# Nanobody design against a LysR substrate-binding domain-containing protein

The target is a LysR substrate-binding domain-containing protein from Nocardia.

Target sequence: MRHQPTALGWVETEVSDAPMWDRAQVRRLARHLGYVVVWPEPSVIPLVDQVRAADVDVVITPSPGHLSPLVLNAVLYVAEIETCSPRLSFARWTALREGVFA

Starting nanobody, numbered sequentially along the chain: QVQLQESGGGLVQAGGSLRLSCAVSGSSVSNFWIGWYRQAPGKQREFVASIVGESYTYYRDSVKGRFTISRDNAKNTVYLQMNSLKPEDTAVYYCNAILIRTGDTRSGGNYWGQGTQVTVSS

Predicted complex (target, then binder):
């Protein structure tokens, strides 16, 4: 039996005006895309390291503003990113050449 | 080949204004989530502002009300209008472009400019 792909739900509380609503939107998009959502624990650990540790396929976030673009750039090396509103999709970056991945 | 070229930096007195430009070549600017970042000596690079689509703009709190990001699709350029500049705004400003996926593309795109120096004297 295959496990459903997993998504890390990411809501930055310093950015969000309505965190519970934002989490609900992330869950809705995850369901639509076929992902099981995991939520990070409160932590000082950088998001990219949490993404690696959770071994998720995608990070789902309410909007682009919930990720600093430096963090976003780091995440795209290891996972895809989907945003809820605006609805955008960002492919994981290919390493130096295809076929060279961890 | 996508390339980004920043311009518009310089020396300005506190309270002054500058307009930074990020000219995109090799693709339409509308294909990207575009951001401005800055890095002062000895500090980590930090987010300043970003724009995606027609109306989705985001700002770090310390620049809200002073800085405005905008996009001109006809000129294929993103601007950062910086008003009421303060000495703490002194940094190298970088433009970043992240490709928005369309369809089932397996690869993304991530592009950085070389930066433009902004120096605000008191």
């Amino acid at each position: 039996m295959r496990h459903q792909p997993t998504a890390l739900g990411w809501v930055e509380t310093e950015v969000s005006d309505a965190p519970m609503w934002d989490r609900a939107q992330v869950r809705r998009l995850a369901r639509h895309l076929g992902y099981v959502v995991v939520w990070p624990e409160p932590s000082v650990i950088p998001l990219v390291d949490q993404v690696r540790a959770a071994d998720v396929d995608v990070v789902i976030t309410p909007s682009p503003g919930h990720l600093s673009p430096l963090v976003l750039n780091a995440v795209l090396y290891v996972a895809e990113i989907e945003t809820c509103s605006p609805r955008l999709s960002f492919a994981r970056w290919t390493a130096l050449r295809e076929g060279v991945f961890a | 080949q996508v390339q980004l070229q920043e311009s518009g930096g310089g020396l300005v007195q506190a309270g002054g204004s500058l307009r930074l430009s990020c000219a995109v070549s090799g693709s339409s600017v509308s294909n990207f989530w575009i951001g401005w970042y800055r890095q002062a000596p000895g500090k980590q690079r930090e987010f300043v502002a970003s724009i995606v689509g027609e109306s989705y703009t985001y700002y770090r709190d310390s620049v809200k009300g002073r800085f405005t990001i905008s996009r001109d699709n006809a000129k294929n350029t993103v601007y950062l209008q910086m008003n009421s500049l303060k000495p703490e705004d002194t940094a190298v400003y970088y433009c970043n472009a992240i490709l928005i996926r369309t369809g089932d593309t397996r690869s993304g795109g991530n592009y950085w400019g070389q930066g433009t120096q902004v120096t605000v004297s008191s």

Every complex described here is a computed model, and every outcome is a prediction rather than a measurement.

## Step 1: V52F/Y58N/N110V

How does V52F/Y58N/N110V compare with the starting nanobody, the initial reference? It ranks far worse. In the reference, V52 and Y58 of CDR2 rest against target L88 and P64/G65 respectively, while N110 of CDR3 lies against target W93. The mutant cannot be placed reliably, so the loss cannot be traced to any one mutation.

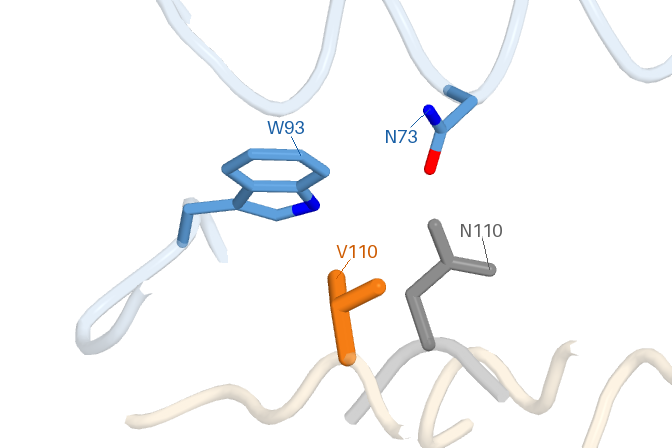
N110V beside target N73 and W93, with the old side chain in gray, the new one in orange and target residues in blue. Each close-up shows one of several predicted models, with close polar atoms joined by dashes; only those that persist from model to model count as bonds in the text.

## Step 2: W33E

What does W33E do in CDR1? It is predicted to impair binding. The tryptophan sits against target P64, L72 and F90, whereas glutamate only grazes P69, L72 and F90. This patch is nonpolar, so a carboxylate probably finds nothing there to compensate for the water it must shed.

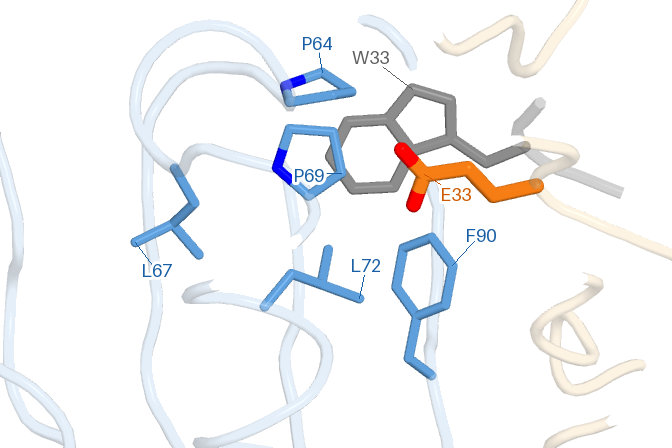
W33E among target P64, P69, L72 and F90.

## Step 3: Y58Q

What follows from Y58Q in CDR2? The modelled interface improves, and this design becomes the reference. Glutamine keeps the tyrosine's contact with target G65 but gives up P64. Nearby binder Y56 now settles against target S63 and P64 and forms a hydrogen bond with S63. The slimmer side chain may therefore help by making room for its neighbour.

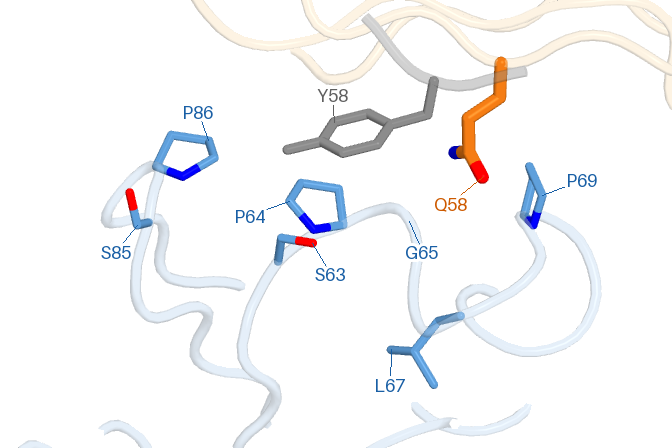
Y58Q near target S63, P64 and G65.

## Step 4: Y56L/N96R/I98N

How does Y56L/N96R/I98N fare? It comes out far behind in the prediction, with no dependable binding mode. In the reference, binder Y56 hydrogen-bonds to target S63 and the G65 backbone, N96 skims target N73, and I98 nestles against target L72, N73, F90 and W93. Leucine lacks the tyrosine hydroxyl, and asparagine brings an amide to a largely hydrophobic surface. Either could contribute, as could the bulky arginine.

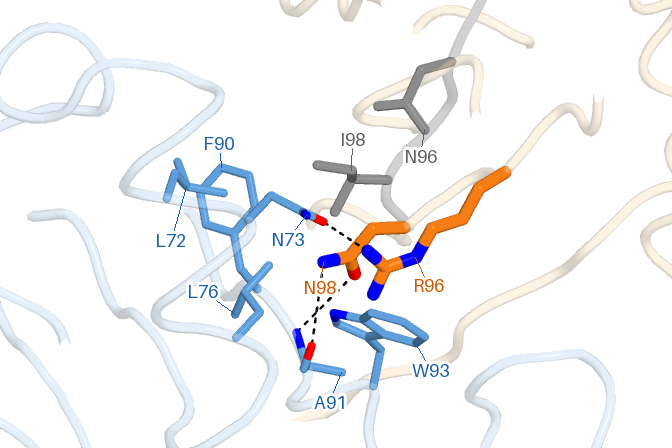
I98N and N96R facing target L72, N73, F90 and W93.

## Step 5: Y56A/I98W/S107E

Where does Y56A/I98W/S107E rank? It ranks worse than the reference. Binder W98 keeps the isoleucine's partners, reaches target L76 and hydrogen-bonds to N73, while binder Q58 gains a hydrogen bond to the target L67 backbone. Like the serine it replaces, E107 scarcely meets the target.

However, A56 loses the tyrosine's hold on target S63, P64, G65 and P86, and binder V52 leaves target L88. These CDR2 losses plausibly outweigh the gains, although no mutation is isolated here.

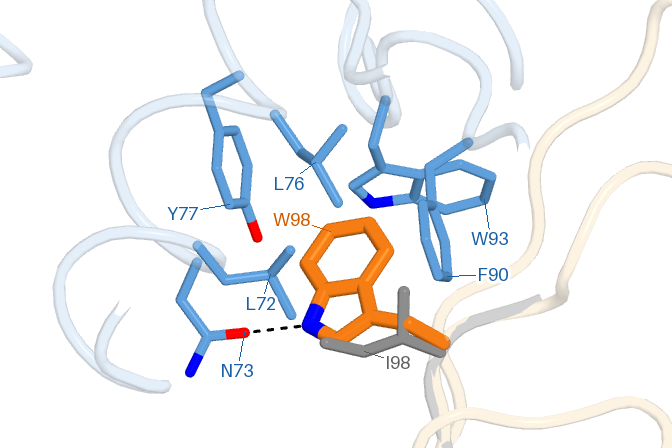
I98W surrounded by target L72, N73, L76, F90 and W93.

## Step 6: W33M

Does W33M shift the prediction? The ranking is about the same, and the reference keeps W33. Methionine retains target L72 and F90 and trades P64 for P69, which binder Q58 now also meets. Taken with W33E, this suggests that nonpolar character matters more here than an aromatic ring.

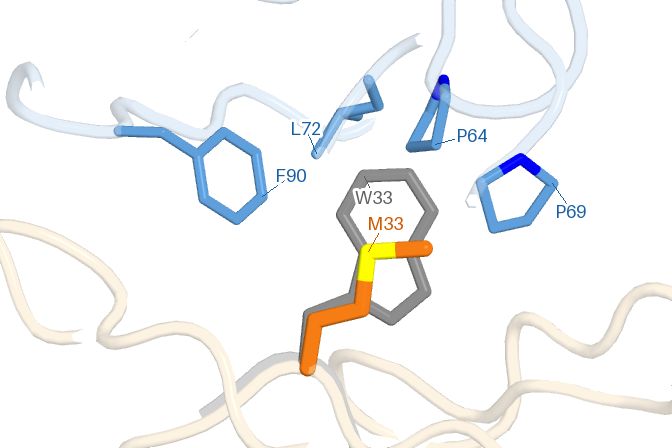
W33M next to target P64, P69, L72 and F90.

## Step 7: S50D/I98L/G108T

What is the effect of S50D/I98L/G108T? Predicted affinity is much lower, and the model finds no convincing placement. In the reference, binder S50 brushes target P69, G108 runs loosely along target A91 to W93, and I98 occupies the patch around target F90. A charge beside proline, a differently branched side chain at 98 or the loss of glycine's flexibility might each disturb the fit.

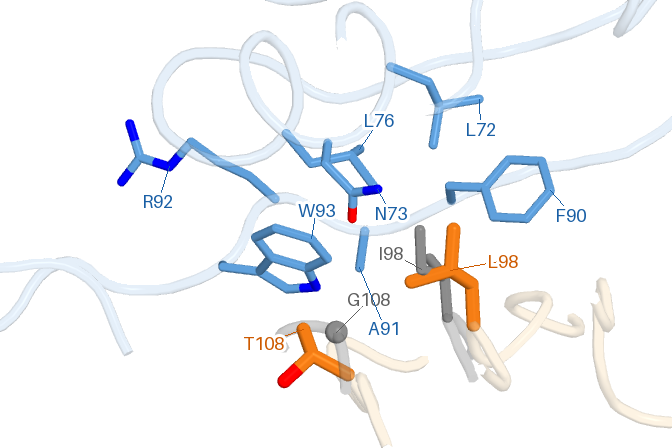
I98L and G108T with target L72, F90, R92 and W93.

## Step 8: I98F/L99F/R101K

How does the design respond to I98F/L99F/R101K? It ranks far worse, and its position on the target is uncertain. Binder R101 normally forms salt bridges with target E80 and E82, hydrogen-bonds with S89 and lies along S89 to A91. Lysine keeps the charge but lacks the flat guanidinium group suited to bridging carboxylates. The phenylalanines replace snugly fitted I98 and peripheral L99 near target F90, so crowding is another possible cause.

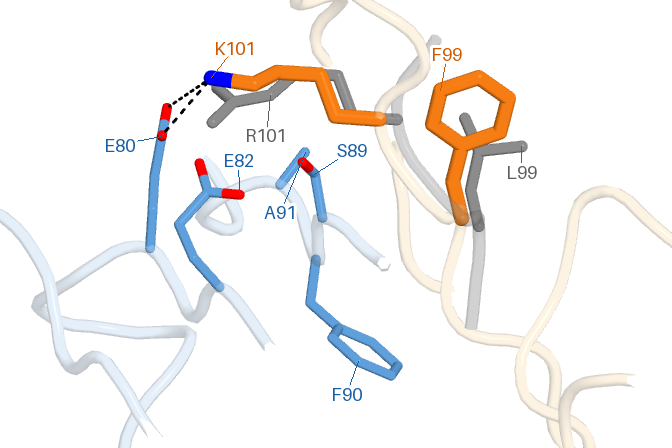
R101K and L99F beside target E80, E82, S89 and F90.

## Step 9: S50W/S107G/G108T

What happens with S50W/S107G/G108T? The combination is predicted to impair binding severely and yields no trustworthy complex. The original residues make only glancing contact, S50 with target P69, and S107 and G108 around target A91 and R92. Light contact need not mean spare room: tryptophan may be too large at 50, or threonine may distort CDR3.

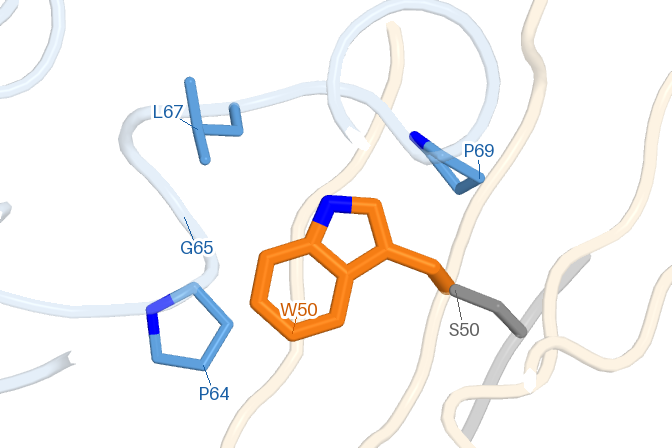
S50W near target P64, G65, L67 and P69.

## Step 10: L99G/G103E/S107G

Where does L99G/G103E/S107G leave the design? It is about level with the reference and is not carried forward. Binder position 99 still grazes target F90, position 103 has no lasting contact either way, and G107 loses the serine's faint touch on target A91 and R92. The replaced residues appear to contribute little.

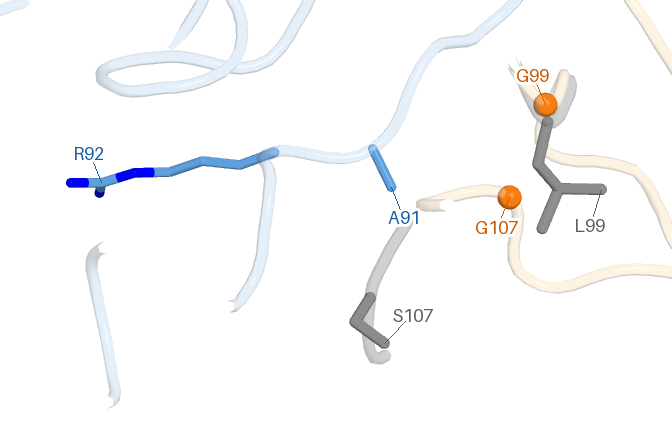
L99G and S107G with target A91 and R92.

## Step 11: G109A

What does the added methyl group of G109A do? Predicted affinity is essentially unchanged, so the reference stands. Both glycine and alanine merely brush target W93, suggesting that the methyl fits but finds no substantial partner.

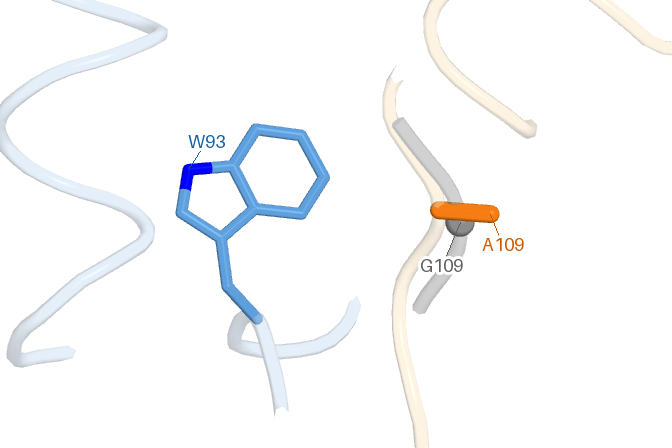
G109A beside target W93.

## Step 12: Y56Q/L99S/R101Y

How does Y56Q/L99S/R101Y compare? It falls far behind in the prediction, without a credible bound arrangement. Tyrosine cannot reproduce the salt bridges from binder R101 to target E80 and E82, and Q56 lacks the ring that covered target S63 to G65 and P86. Since L99 only skims target F90 and was dispensable in step 10, the other mutations are the likelier causes.

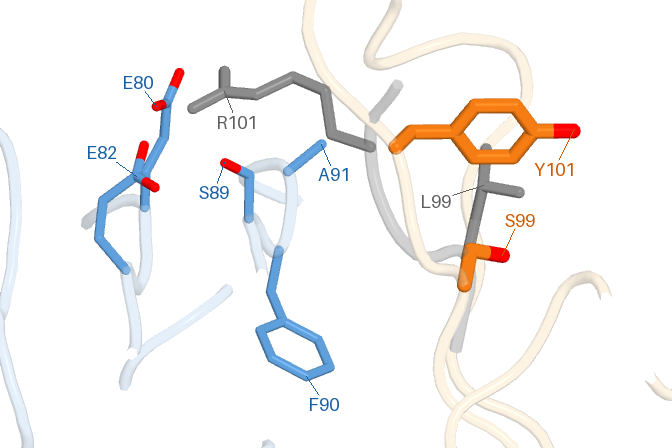
R101Y and L99S facing target E80, E82, S89 and F90.

## Step 13: Y56L/I98R/I100L

What comes of Y56L/I98R/I100L? Predicted affinity is far lower, and the new contacts cannot be read with confidence. Y56L removes the hydroxyl available to target S63 and G65, I98R puts a charge where isoleucine met target L72, F90 and W93, and I100L reshapes a side chain resting on target L88 and F90. Burying that charge is probably costly, but its share is unknown.

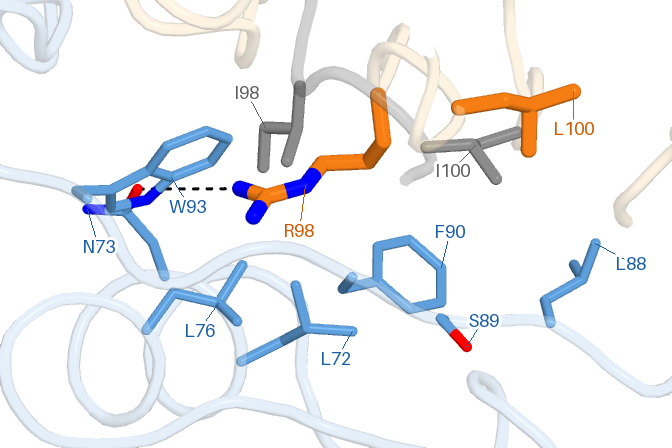
I98R and I100L among target L72, L88, F90 and W93.

## Step 14: W33M/S107H/G109Y

What is the result of W33M/S107H/G109Y? It ranks better and becomes the reference, with Y58Q retained. Binder H107 lies against target T94 and Y109 against target R97, where serine and glycine had only grazed the target's A91 to W93 stretch.

Other contacts thin out. M33 keeps only target F90, and binder V52, I98 and I100 lose target P64, L72 and F90 respectively. Because W33M alone was neutral, the gain plausibly comes from the longer reach of the CDR3 rings, though neither is tested separately.

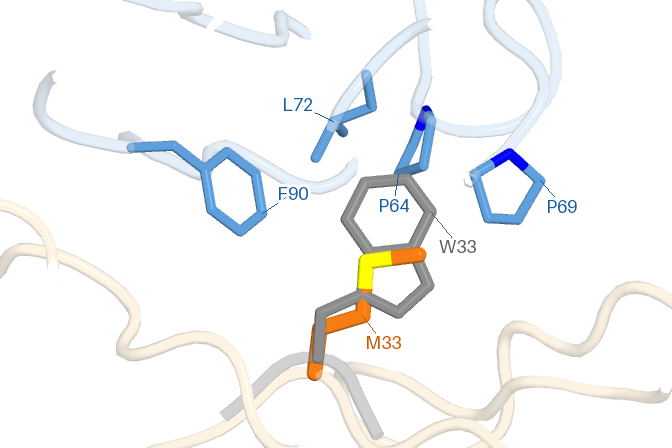
W33M with target P64, P69, L72 and F90.

## Step 15: G103E

Does G103E matter on its own? The design ranks about the same, and the reference is kept. Neither glycine nor glutamate holds a stable contact with the target. Binder R101 gains contact with target F90, evidently too little to move the prediction.

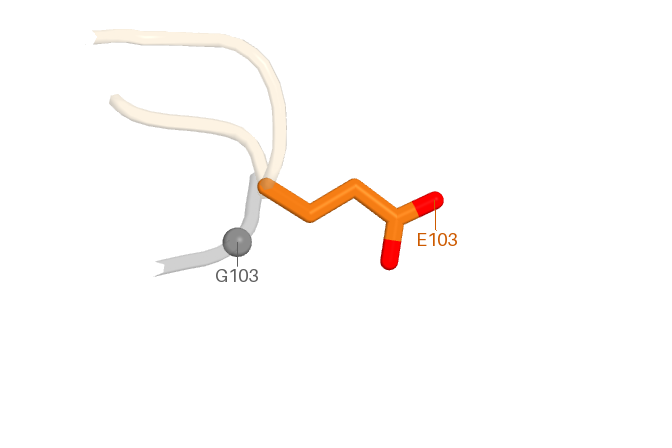
G103E, with no target residue close enough to be drawn.

## Step 16: I98S

How does I98S affect the complex? The modelled interface deteriorates sharply. Serine forms a hydrogen bond with target N73 but gives up the isoleucine's contact with F90 and W93, and binder R101 loses its salt bridge to target E82. This single mutation suggests that hydrophobic bulk at 98 both covers the target's aromatic rings and helps position the rest of CDR3.

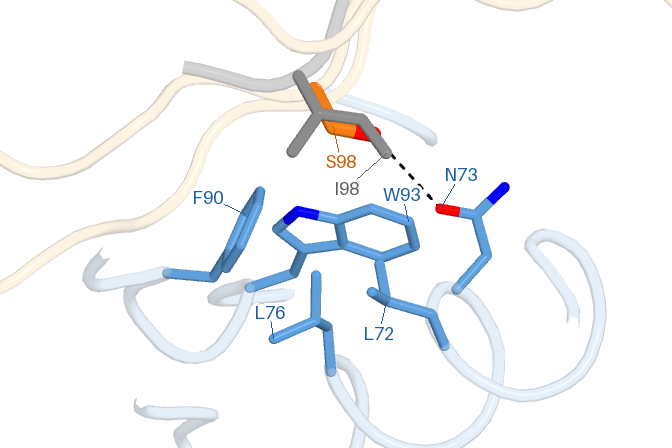
I98S near target N73, F90 and W93.

## Step 17: S28T

What does S28T change in CDR1? Predicted affinity stays about where it was, and so does the reference. Neither serine nor threonine engages the target persistently, which fits an indifference to the extra methyl group.

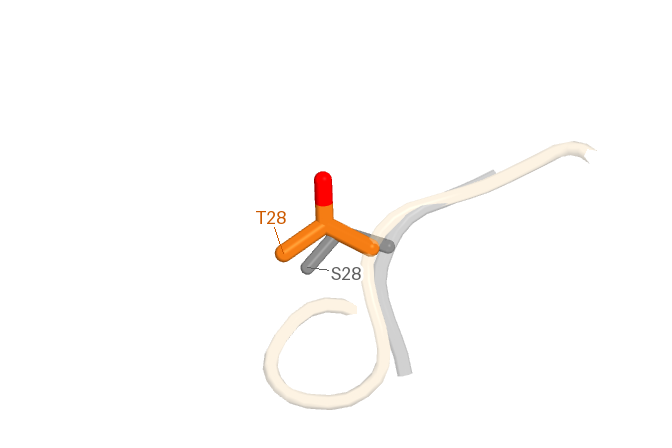
S28T, with no target residue near enough to appear.

## Step 18: I98H/R101M/Y111F

Where does I98H/R101M/Y111F land? It ranks far worse, with no well-defined complex. Histidine is more polar than the isoleucine lying on target F90 and W93, and methionine has no charge to offer target E80 and E82. Binder Y111 only brushes target R97, making its replacement the least likely cause, although the effects are not separated.

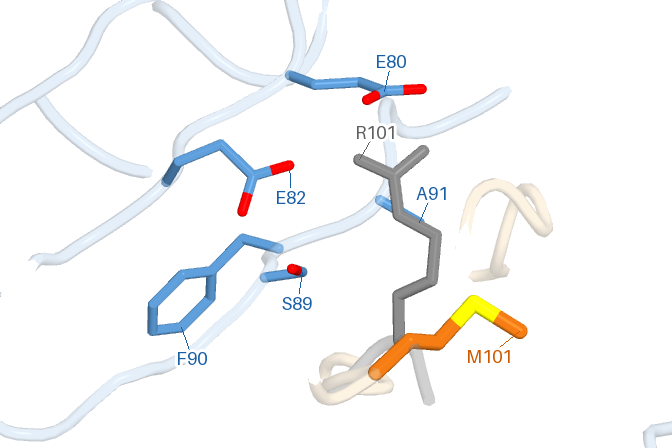
R101M beside target E80, E82 and S89.

## Step 19: S28T/G103E/R106P

How does S28T/G103E/R106P perform? It comes out ahead in the prediction and becomes the reference. Binder T28 and E103 still lack steady partners, and P106 only skims target A91, where arginine skimmed A91 and R92. The gains lie elsewhere: binder G108 forms a backbone-to-backbone hydrogen bond with target T94, while Q58 picks up contact with target G65 and R101 with target F90.

S28T and G103E were each neutral alone, which points to R106P or to the combination. Proline restricts the backbone and may hold CDR3 in a shape that pairs with the target loop.

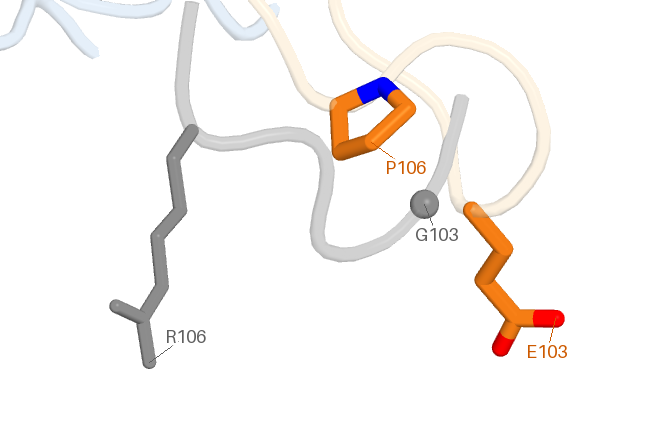
R106P and G103E, with the old binder laid onto the new pose and no target residue close enough to be drawn.

## The best design: S28T/W33M/Y58Q/G103E/R106P/S107H/G109Y

The design from step 19 is the best overall. It ranks far better than the starting nanobody, and its interface is modelled with confidence.

Its sequence: QVQLQESGGGLVQAGGSLRLSCAVSGSTVSNFMIGWYRQAPGKQREFVASIVGESYTQYRDSVKGRFTISRDNAKNTVYLQMNSLKPEDTAVYYCNAILIRTEDTPHGYNYWGQGTQVTVSS

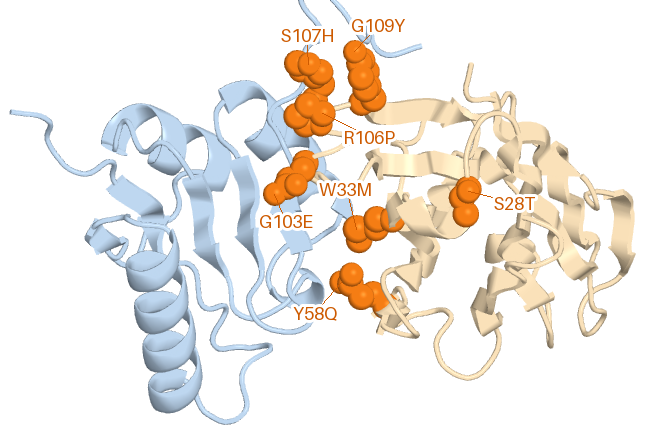
The whole final complex, with the target in pale blue, the binder in pale orange and side chains that differ from the start as orange spheres.

## What this target wants from a binder

The predictions favor a hydrophobic centre, with binder I98 against target F90 and W93 and a nonpolar residue at 33, either methionine or tryptophan, against F90. Around it, binder V52 and I100 cover target L88, and framework Y37 and F47 cover target P69.

Beside this centre they favor binder R101, paired with target E80, E82 and S89, and Y56, whose ring and hydroxyl suit target S63 to G65. Every design replacing either ranks worse, though always with other mutations present. Glutamine is preferred to tyrosine at binder position 58. Along the target's R92 to R97 stretch, the favored CDR3 combines P106, H107 and Y109 with backbone hydrogen bonds from G108.

The clearest things to avoid are glutamate at binder position 33 and a small polar residue such as serine at 98. Combined mutations also argue for caution about replacing S50 or G108, and no tested design that replaces I98 matches its reference in the prediction.